Interviewer: An arginine juts from a loop at the binding site of our target, a DUF3240 domain-containing protein from Alphaproteobacteria. Facing it is a helical minibinder of 91 residues.

Target sequence: MPDLLLTFHCAIRDVEAVVEALRSIAQAPIHIREEAVRGRDFSDARTAEQVTGNLRRSAIELIVADATLDEVVRAVTDSRHEQPVRWRALSVVHRGRIA

Starting binder: SAKEFVELGERLSDIVSKFMKDLNAKDPKEAIKDGKEVLNLAKELWIKLMKAKKTPKNIKLIKRIMKRIKKDTKSDKKVIKRQKKILAALQ

The two are predicted to dock like this:
């Protein structure tokens, strides 16, 4: 079974809760970036986001073994995040590290 | 004007991001400082919305934003109060 690139999208405030949950169950490096989001999903938008039409969200990514997916997603589900966390998994065709 | 509202919204977005990062970093002194600025800018936005000309095109949006200001302000005040207690306990 291929490894999975797992991405969580959350409110900026929830980043540390999600990262703490992931670190408790996985050893893989966690990549974090901030994103501007437009379009749907304004139900949890704060005041400034409603005024500007631009949501600020964080993407939190790591590669996990396929077999661990349910355990990892459950750890984030059980974390102390305050806003909805959206997620996806993509199959990793190839990966490597170049020194 | 619409430009003024967007500019104020962008300023509020920046300070809210800083406030949230302060909370993540467990820095109650900075969180209190930035949280107070969040409240100040939210108050400024509320005043501008109260003074804005209400039209059929914009009234629903204005009411929605004002409702969210109330919700966010109530939540942010509670967070700031908690940070003040944390800071006092560290001293």

How do they meet?

Designer: That arginine, target R46, and its neighbor T47 lie against binder helices 1 and 3. Helix 1 also reaches target R13, E34 and R56. All structures and binding effects here are computed rather than measured, so they may be mistaken.

Interviewer: The first step is S17Y. This helix 1 serine only grazes target I12, E34 and R56. What would you expect?

Designer: Stronger binding, probably. The tyrosine rests against all three and hydrogen-bonds to E34, apparently filling space that serine leaves empty. S17Y enters the working design.

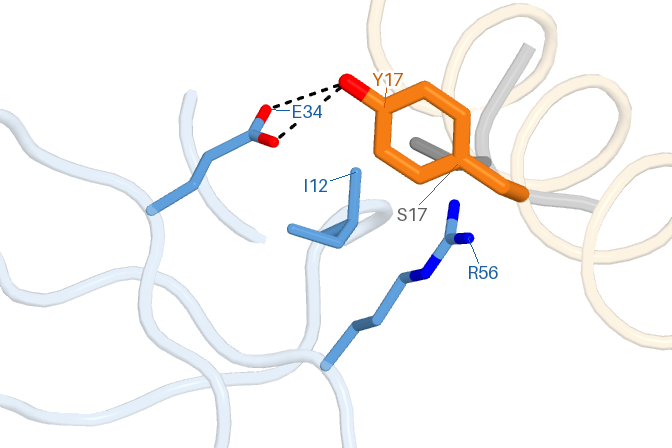
S17Y beside target I12, E34 and R56, with the old side chain gray, the new one orange and target residues blue. In every panel, a dashed line is a polar contact in that particular model; the text goes by what most predictions agree on, which may be fewer bonds.

Interviewer: Binder L61, in helix 3, has no lasting target contact. How should L61K rank?

Designer: Far below the working design, as predicted, and the variant has no reliable placement on the target. Contacts don't explain this, though a charge here might disturb the binder's fold.

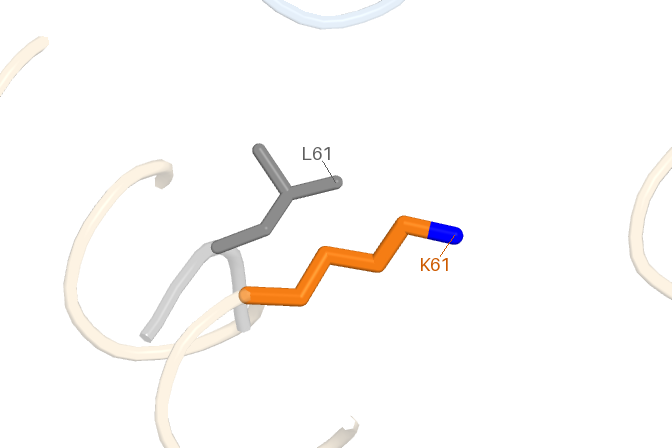
L61K laid onto the earlier design's pose, with no target residue near enough to draw.

Interviewer: Binder L12, in helix 1, sits against target T47 and A48. Is L12Y tighter or looser?

Designer: Looser, by prediction. Tyrosine keeps both partners, but binder R68 trades its packing with target R46 and Q50 for a backbone hydrogen bond with T47. The larger ring may crowd this patch.

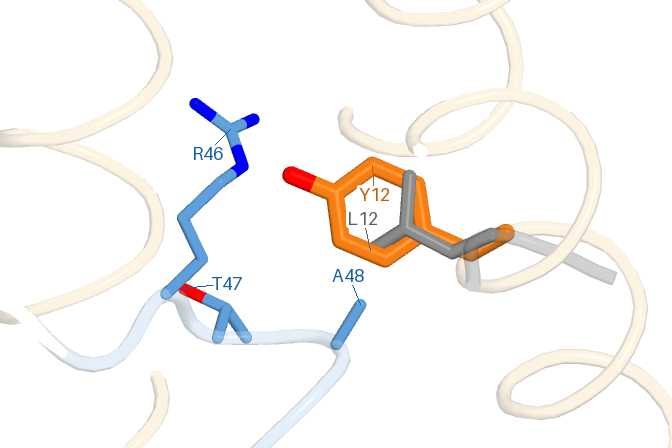
L12Y with target R46, T47 and A48.

Interviewer: Binder M20, in helix 1, touches target I12, R13 and R46, while R64 in helix 3 brushes target Q50. Tell me what M20I/R64K does to affinity.

Designer: It lowers predicted affinity. K64 still brushes Q50, but I20 no longer reaches R46, and binder K21 and N24 lose contacts. Those losses may matter, though this step cannot separate the mutations.

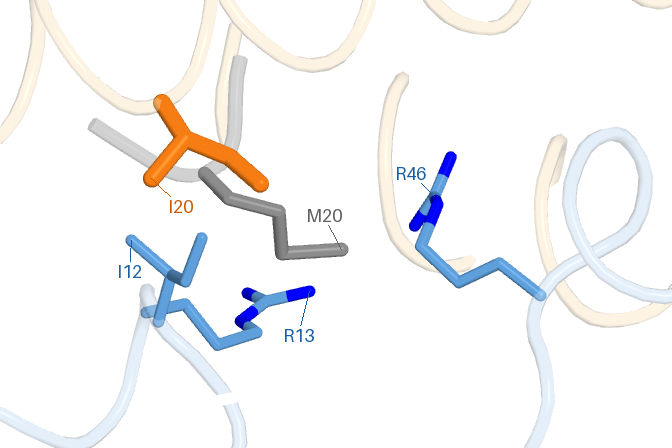
M20I with target I12, R13 and R46.

Interviewer: Binder N24, in helix 1, touches target R13 and E16 and hydrogen-bonds to the backbone of V15 and E16. Assume N24L is introduced. Is binding predicted to drop?

Designer: Yes, it is. Leucine only skims target I12 and V15, and its side chain cannot hydrogen-bond. A new salt bridge from binder K26 to target E16 seems insufficient compensation.

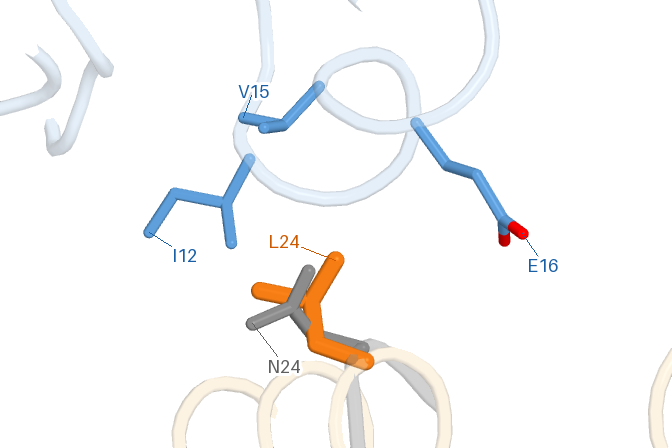
N24L with target I12, V15 and E16, the old binder laid onto the new pose.

Interviewer: Binder E10, in helix 1, grazes target T52. Binder D72, in helix 3, lies against target R46 and hydrogen-bonds to T47's side chain and backbone. How would E10D/D72N fare?

Designer: Likely far worse, with no dependable bound arrangement. Losing the negative charge beside R46 and T47 is a plausible cause, but either mutation could contribute.

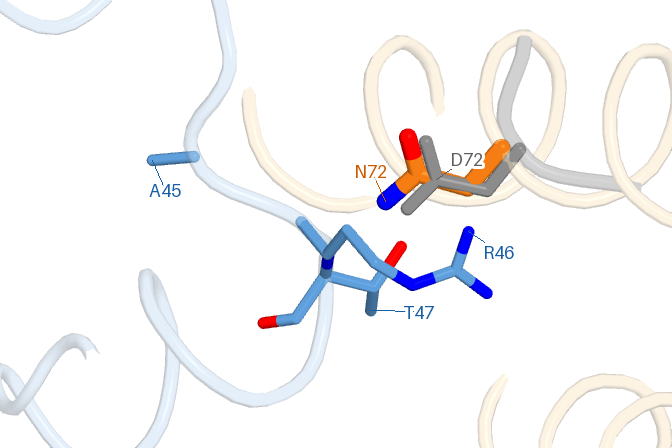
D72N laid onto the earlier design's pose, with target A45, R46 and T47.

Interviewer: Binder V6, early in helix 1, makes no consistent target contact. What would you expect from V6L?

Designer: Expect roughly unchanged binding. Leucine just reaches target V51 and T52, probably too lightly to matter. The working design still carries only S17Y.

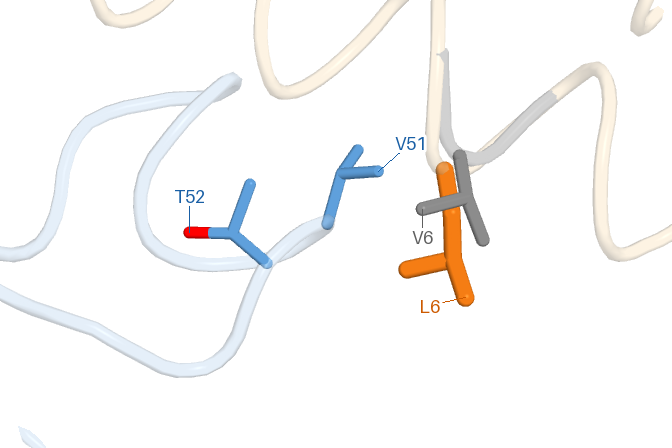
V6L with target V51 and T52.

Interviewer: Binder L45, in helix 2, lightly touches target T47 and V51. Where does L45I rank?

Designer: Below the working design in the predictions. Isoleucine loses those touches, and binder R68 and I69 lose contacts with T47. Branching nearer the backbone may shift how the helices fit together.

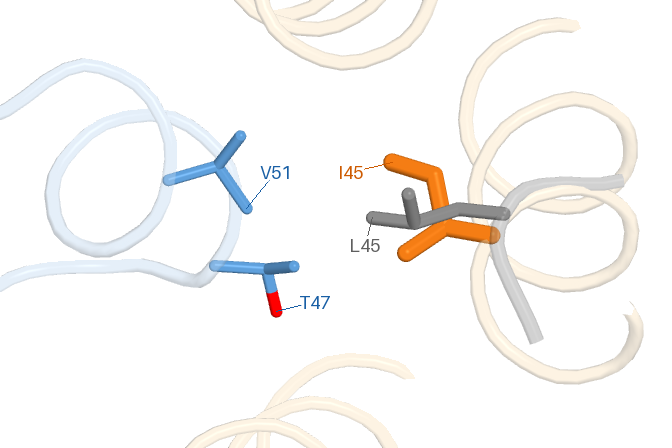
L45I with target T47 and V51.

Interviewer: Back to binder N24, with its bonds to the target backbone at V15 and E16. Is N24E tighter or looser?

Designer: Looser, as modelled. Glutamate merely grazes V15, although binder K26 again pairs with target E16. With both leucine and glutamate falling short, the site seems to suit asparagine's short amide, which can donate and accept hydrogen bonds.

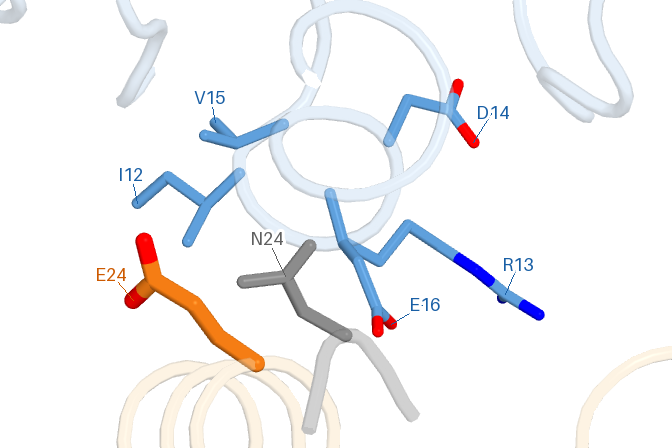
N24E with target residues I12 through E16.

Interviewer: And binder M20, lying against target I12, R13 and R46: what does M20D do to affinity?

Designer: It raises computed affinity. Aspartate stays against I12 and R13 and forms salt bridges with both arginines, so a negative charge appears to suit this positive patch. Binder D76 switches from R46 to R13, while binder K26 and R82 pair with target E20 and E82, respectively. M20D joins the working design.

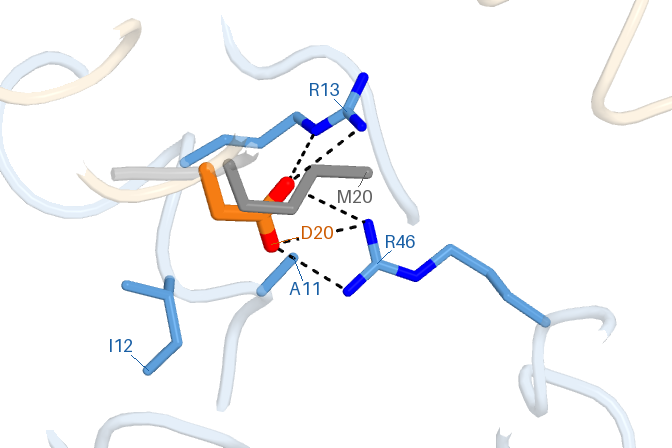
M20D with target A11, I12, R13 and R46.

Interviewer: Binder V6 now brushes target V51. With V6W, is binding predicted to drop?

Designer: No, it's predicted to stay level. Tryptophan leans on target T52, but that contact seems to add little, so valine stays.

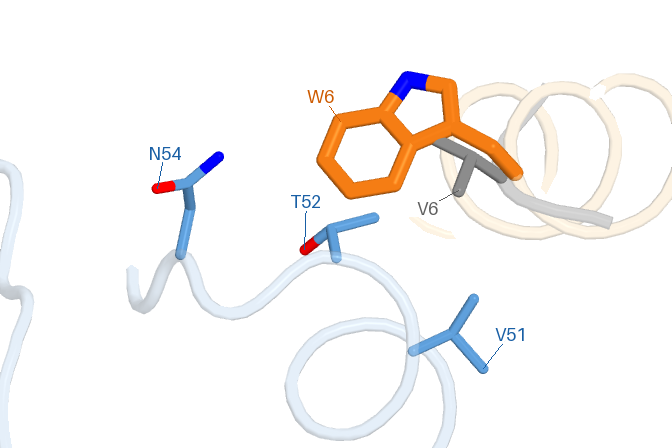
V6W with target V51, T52 and N54.

Interviewer: Binder G9, in helix 1, skims target A48, V51 and T52. Binder Y17 covers target I12, E34 and R56. How would G9K/Y17E fare?

Designer: Likely worse. K9 meets V51 and E17 forms a salt bridge with R56, but the tyrosine's contacts go, as does binder D14's bridge to R56. Either the missing ring or crowding at position 9 could be responsible.

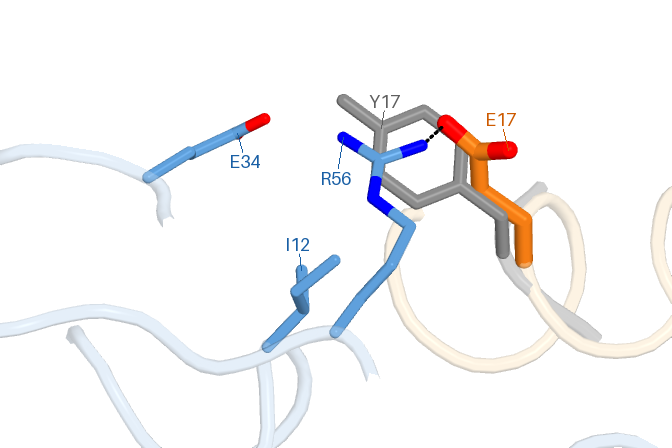
Y17E with target I12, E34 and R56.

Interviewer: Binder R64 now has a salt bridge with target D41. What would you expect from R64K alone?

Designer: Expect about the same binding. Lysine keeps the bridge, so either positive residue seems to serve, and arginine stays. This points toward M20I as the trouble in the earlier pair, though the background has changed.

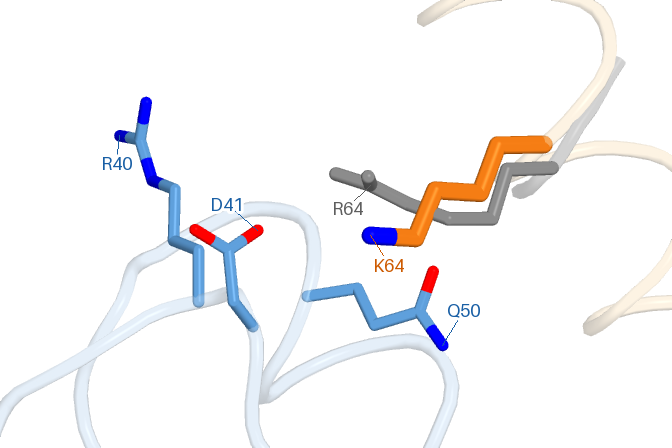
R64K with target R40, D41 and Q50.

Interviewer: L45V/R64E changes that same arginine and the leucine grazing target T47 and V51. How should it rank?

Designer: Below the working design, by prediction. V45 only brushes T47, and E64 gives up D41 for a faint touch on target Q50. Binder D20 also loses its bridge to target R46. Charge reversal or a smaller residue in helix 2 could each be costly.

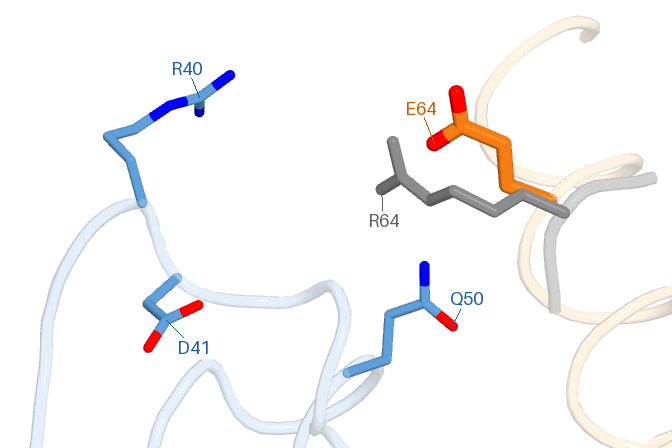
R64E with target R40, D41 and Q50.

Interviewer: Binder D72 still rests against target R46 and hydrogen-bonds to T47. Is D72L tighter or looser?

Designer: Far looser in the predictions. Leucine holds no stable target contact, and binder F5, L12 and D20 lose interactions too. The aspartate's hydrogen bonds probably anchor the surrounding interface, which fits the E10D/D72N result.

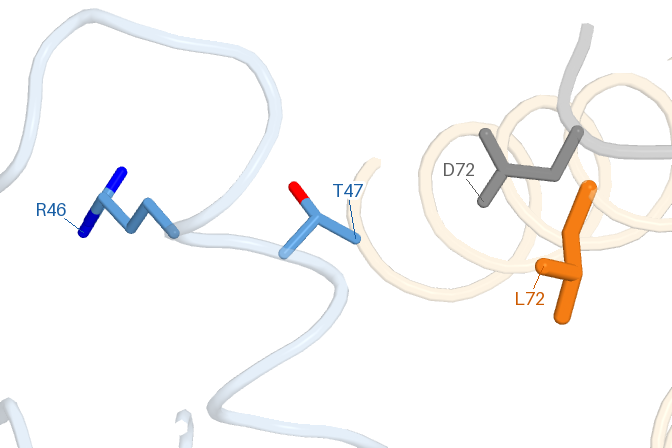
D72L with target R46 and T47.

Interviewer: Binder L23, in helix 1, lies against target R13, and I65, in helix 3, against target V51. What does L23V/I65E do to affinity?

Designer: It lowers modelled affinity. E65 hydrogen-bonds to target T47 and touches Q50, but V23 scarcely reaches R13, and binder D20's bridge to target R46 breaks. The new polar contacts may not repay the lost packing, though neither mutation is isolated.

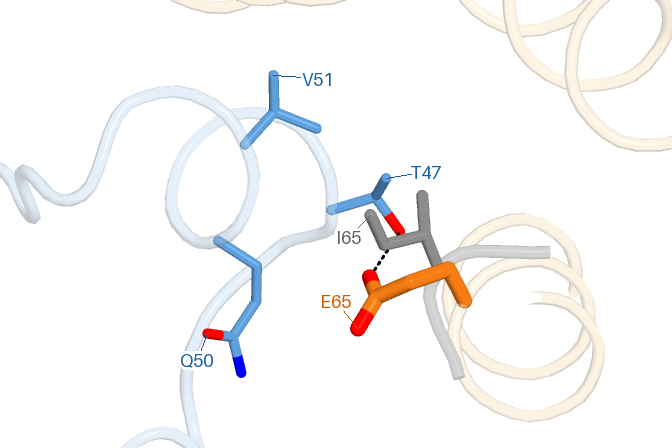
I65E with target T47, Q50 and V51.

Interviewer: In helix 1, binder F5 rests on target V51, which V6 grazes. Assume F5I/V6L is introduced. Is binding predicted to drop?

Designer: No, it's predicted to rise. I5 only skims V51, L6 settles against target T52, and binder I65 gains contact with target Q50. V6L alone is neutral in an earlier background, so the two may cooperate, but neither can take sole credit. Both enter the working design.

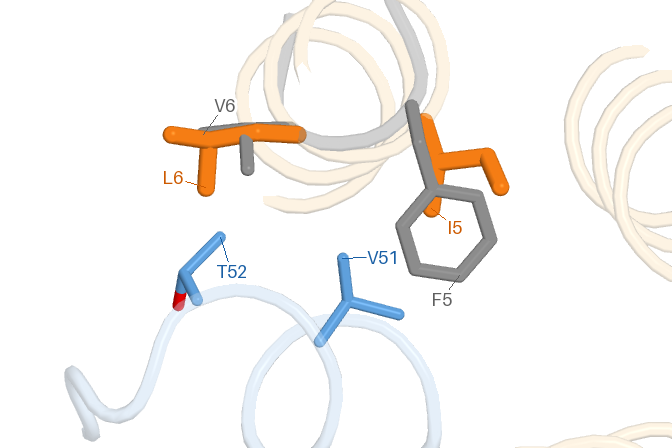
F5I/V6L with target V51 and T52.

Interviewer: In helix 3, binder R64 now brushes target R40 and Q50, while binder R82 pairs with target E82. How would R64E/R82G fare?

Designer: Likely worse. E64 grazes Q50, glycine loses the E82 bridge, and binder D72 and D76 take over from D20 in bridging target R46. The lost charge pairs or glycine's tendency to loosen helices could explain it, and R64E may contribute.

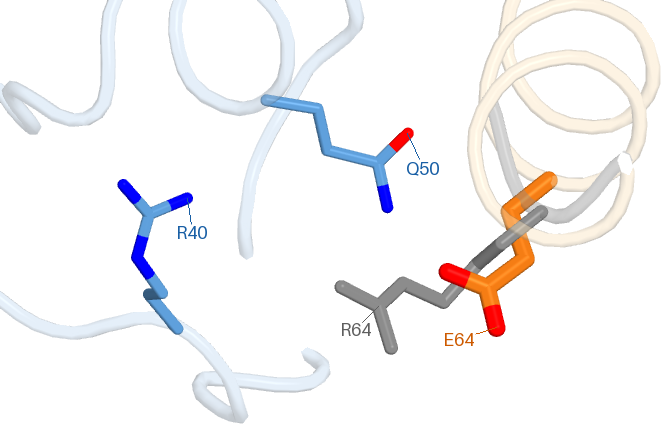
R64E with target R40 and Q50.

Interviewer: Which design ranks highest overall?

Designer: The one carrying F5I/V6L/S17Y/M20D, which is predicted to bind far better than the start, with a confidently modelled interface.

Its sequence: SAKEILELGERLSDIVYKFDKDLNAKDPKEAIKDGKEVLNLAKELWIKLMKAKKTPKNIKLIKRIMKRIKKDTKSDKKVIKRQKKILAALQ

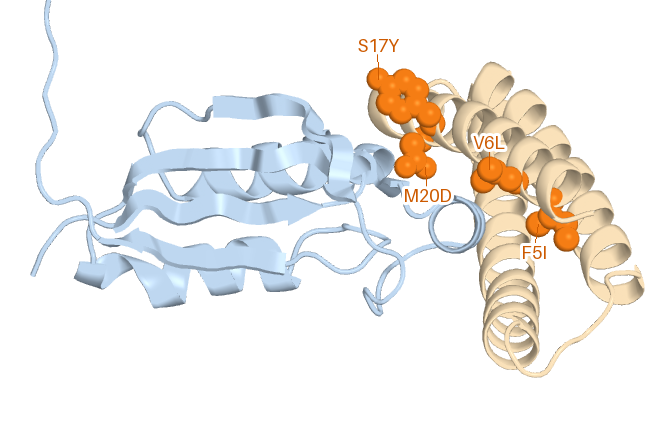
The whole final complex, with the target pale blue, the binder pale orange and side chains that differ from the start as orange spheres.

Interviewer: So what does this target want from a binder?

Designer: The predictions favor two aspartates around target R46: binder D72, hydrogen-bonded to target T47, and binder D20, bridging target R13 and R46. Along helix 1, they favor tyrosine at 17 over target I12, E34 and R56, and asparagine at 24 for the target backbone at V15 and E16. Around the target helix from T47 to T52, they prefer medium-sized hydrophobic side chains: binder L12, L45, probably I65, and the I5/L6 pair.

They argue against replacing D72 or putting lysine at 61 above all, and also against a tyrosine at 12, isoleucine at 45, or giving up the amide at 24. Position 64 tolerates either arginine or lysine, while glutamate there is suspect, though seen only alongside other mutations.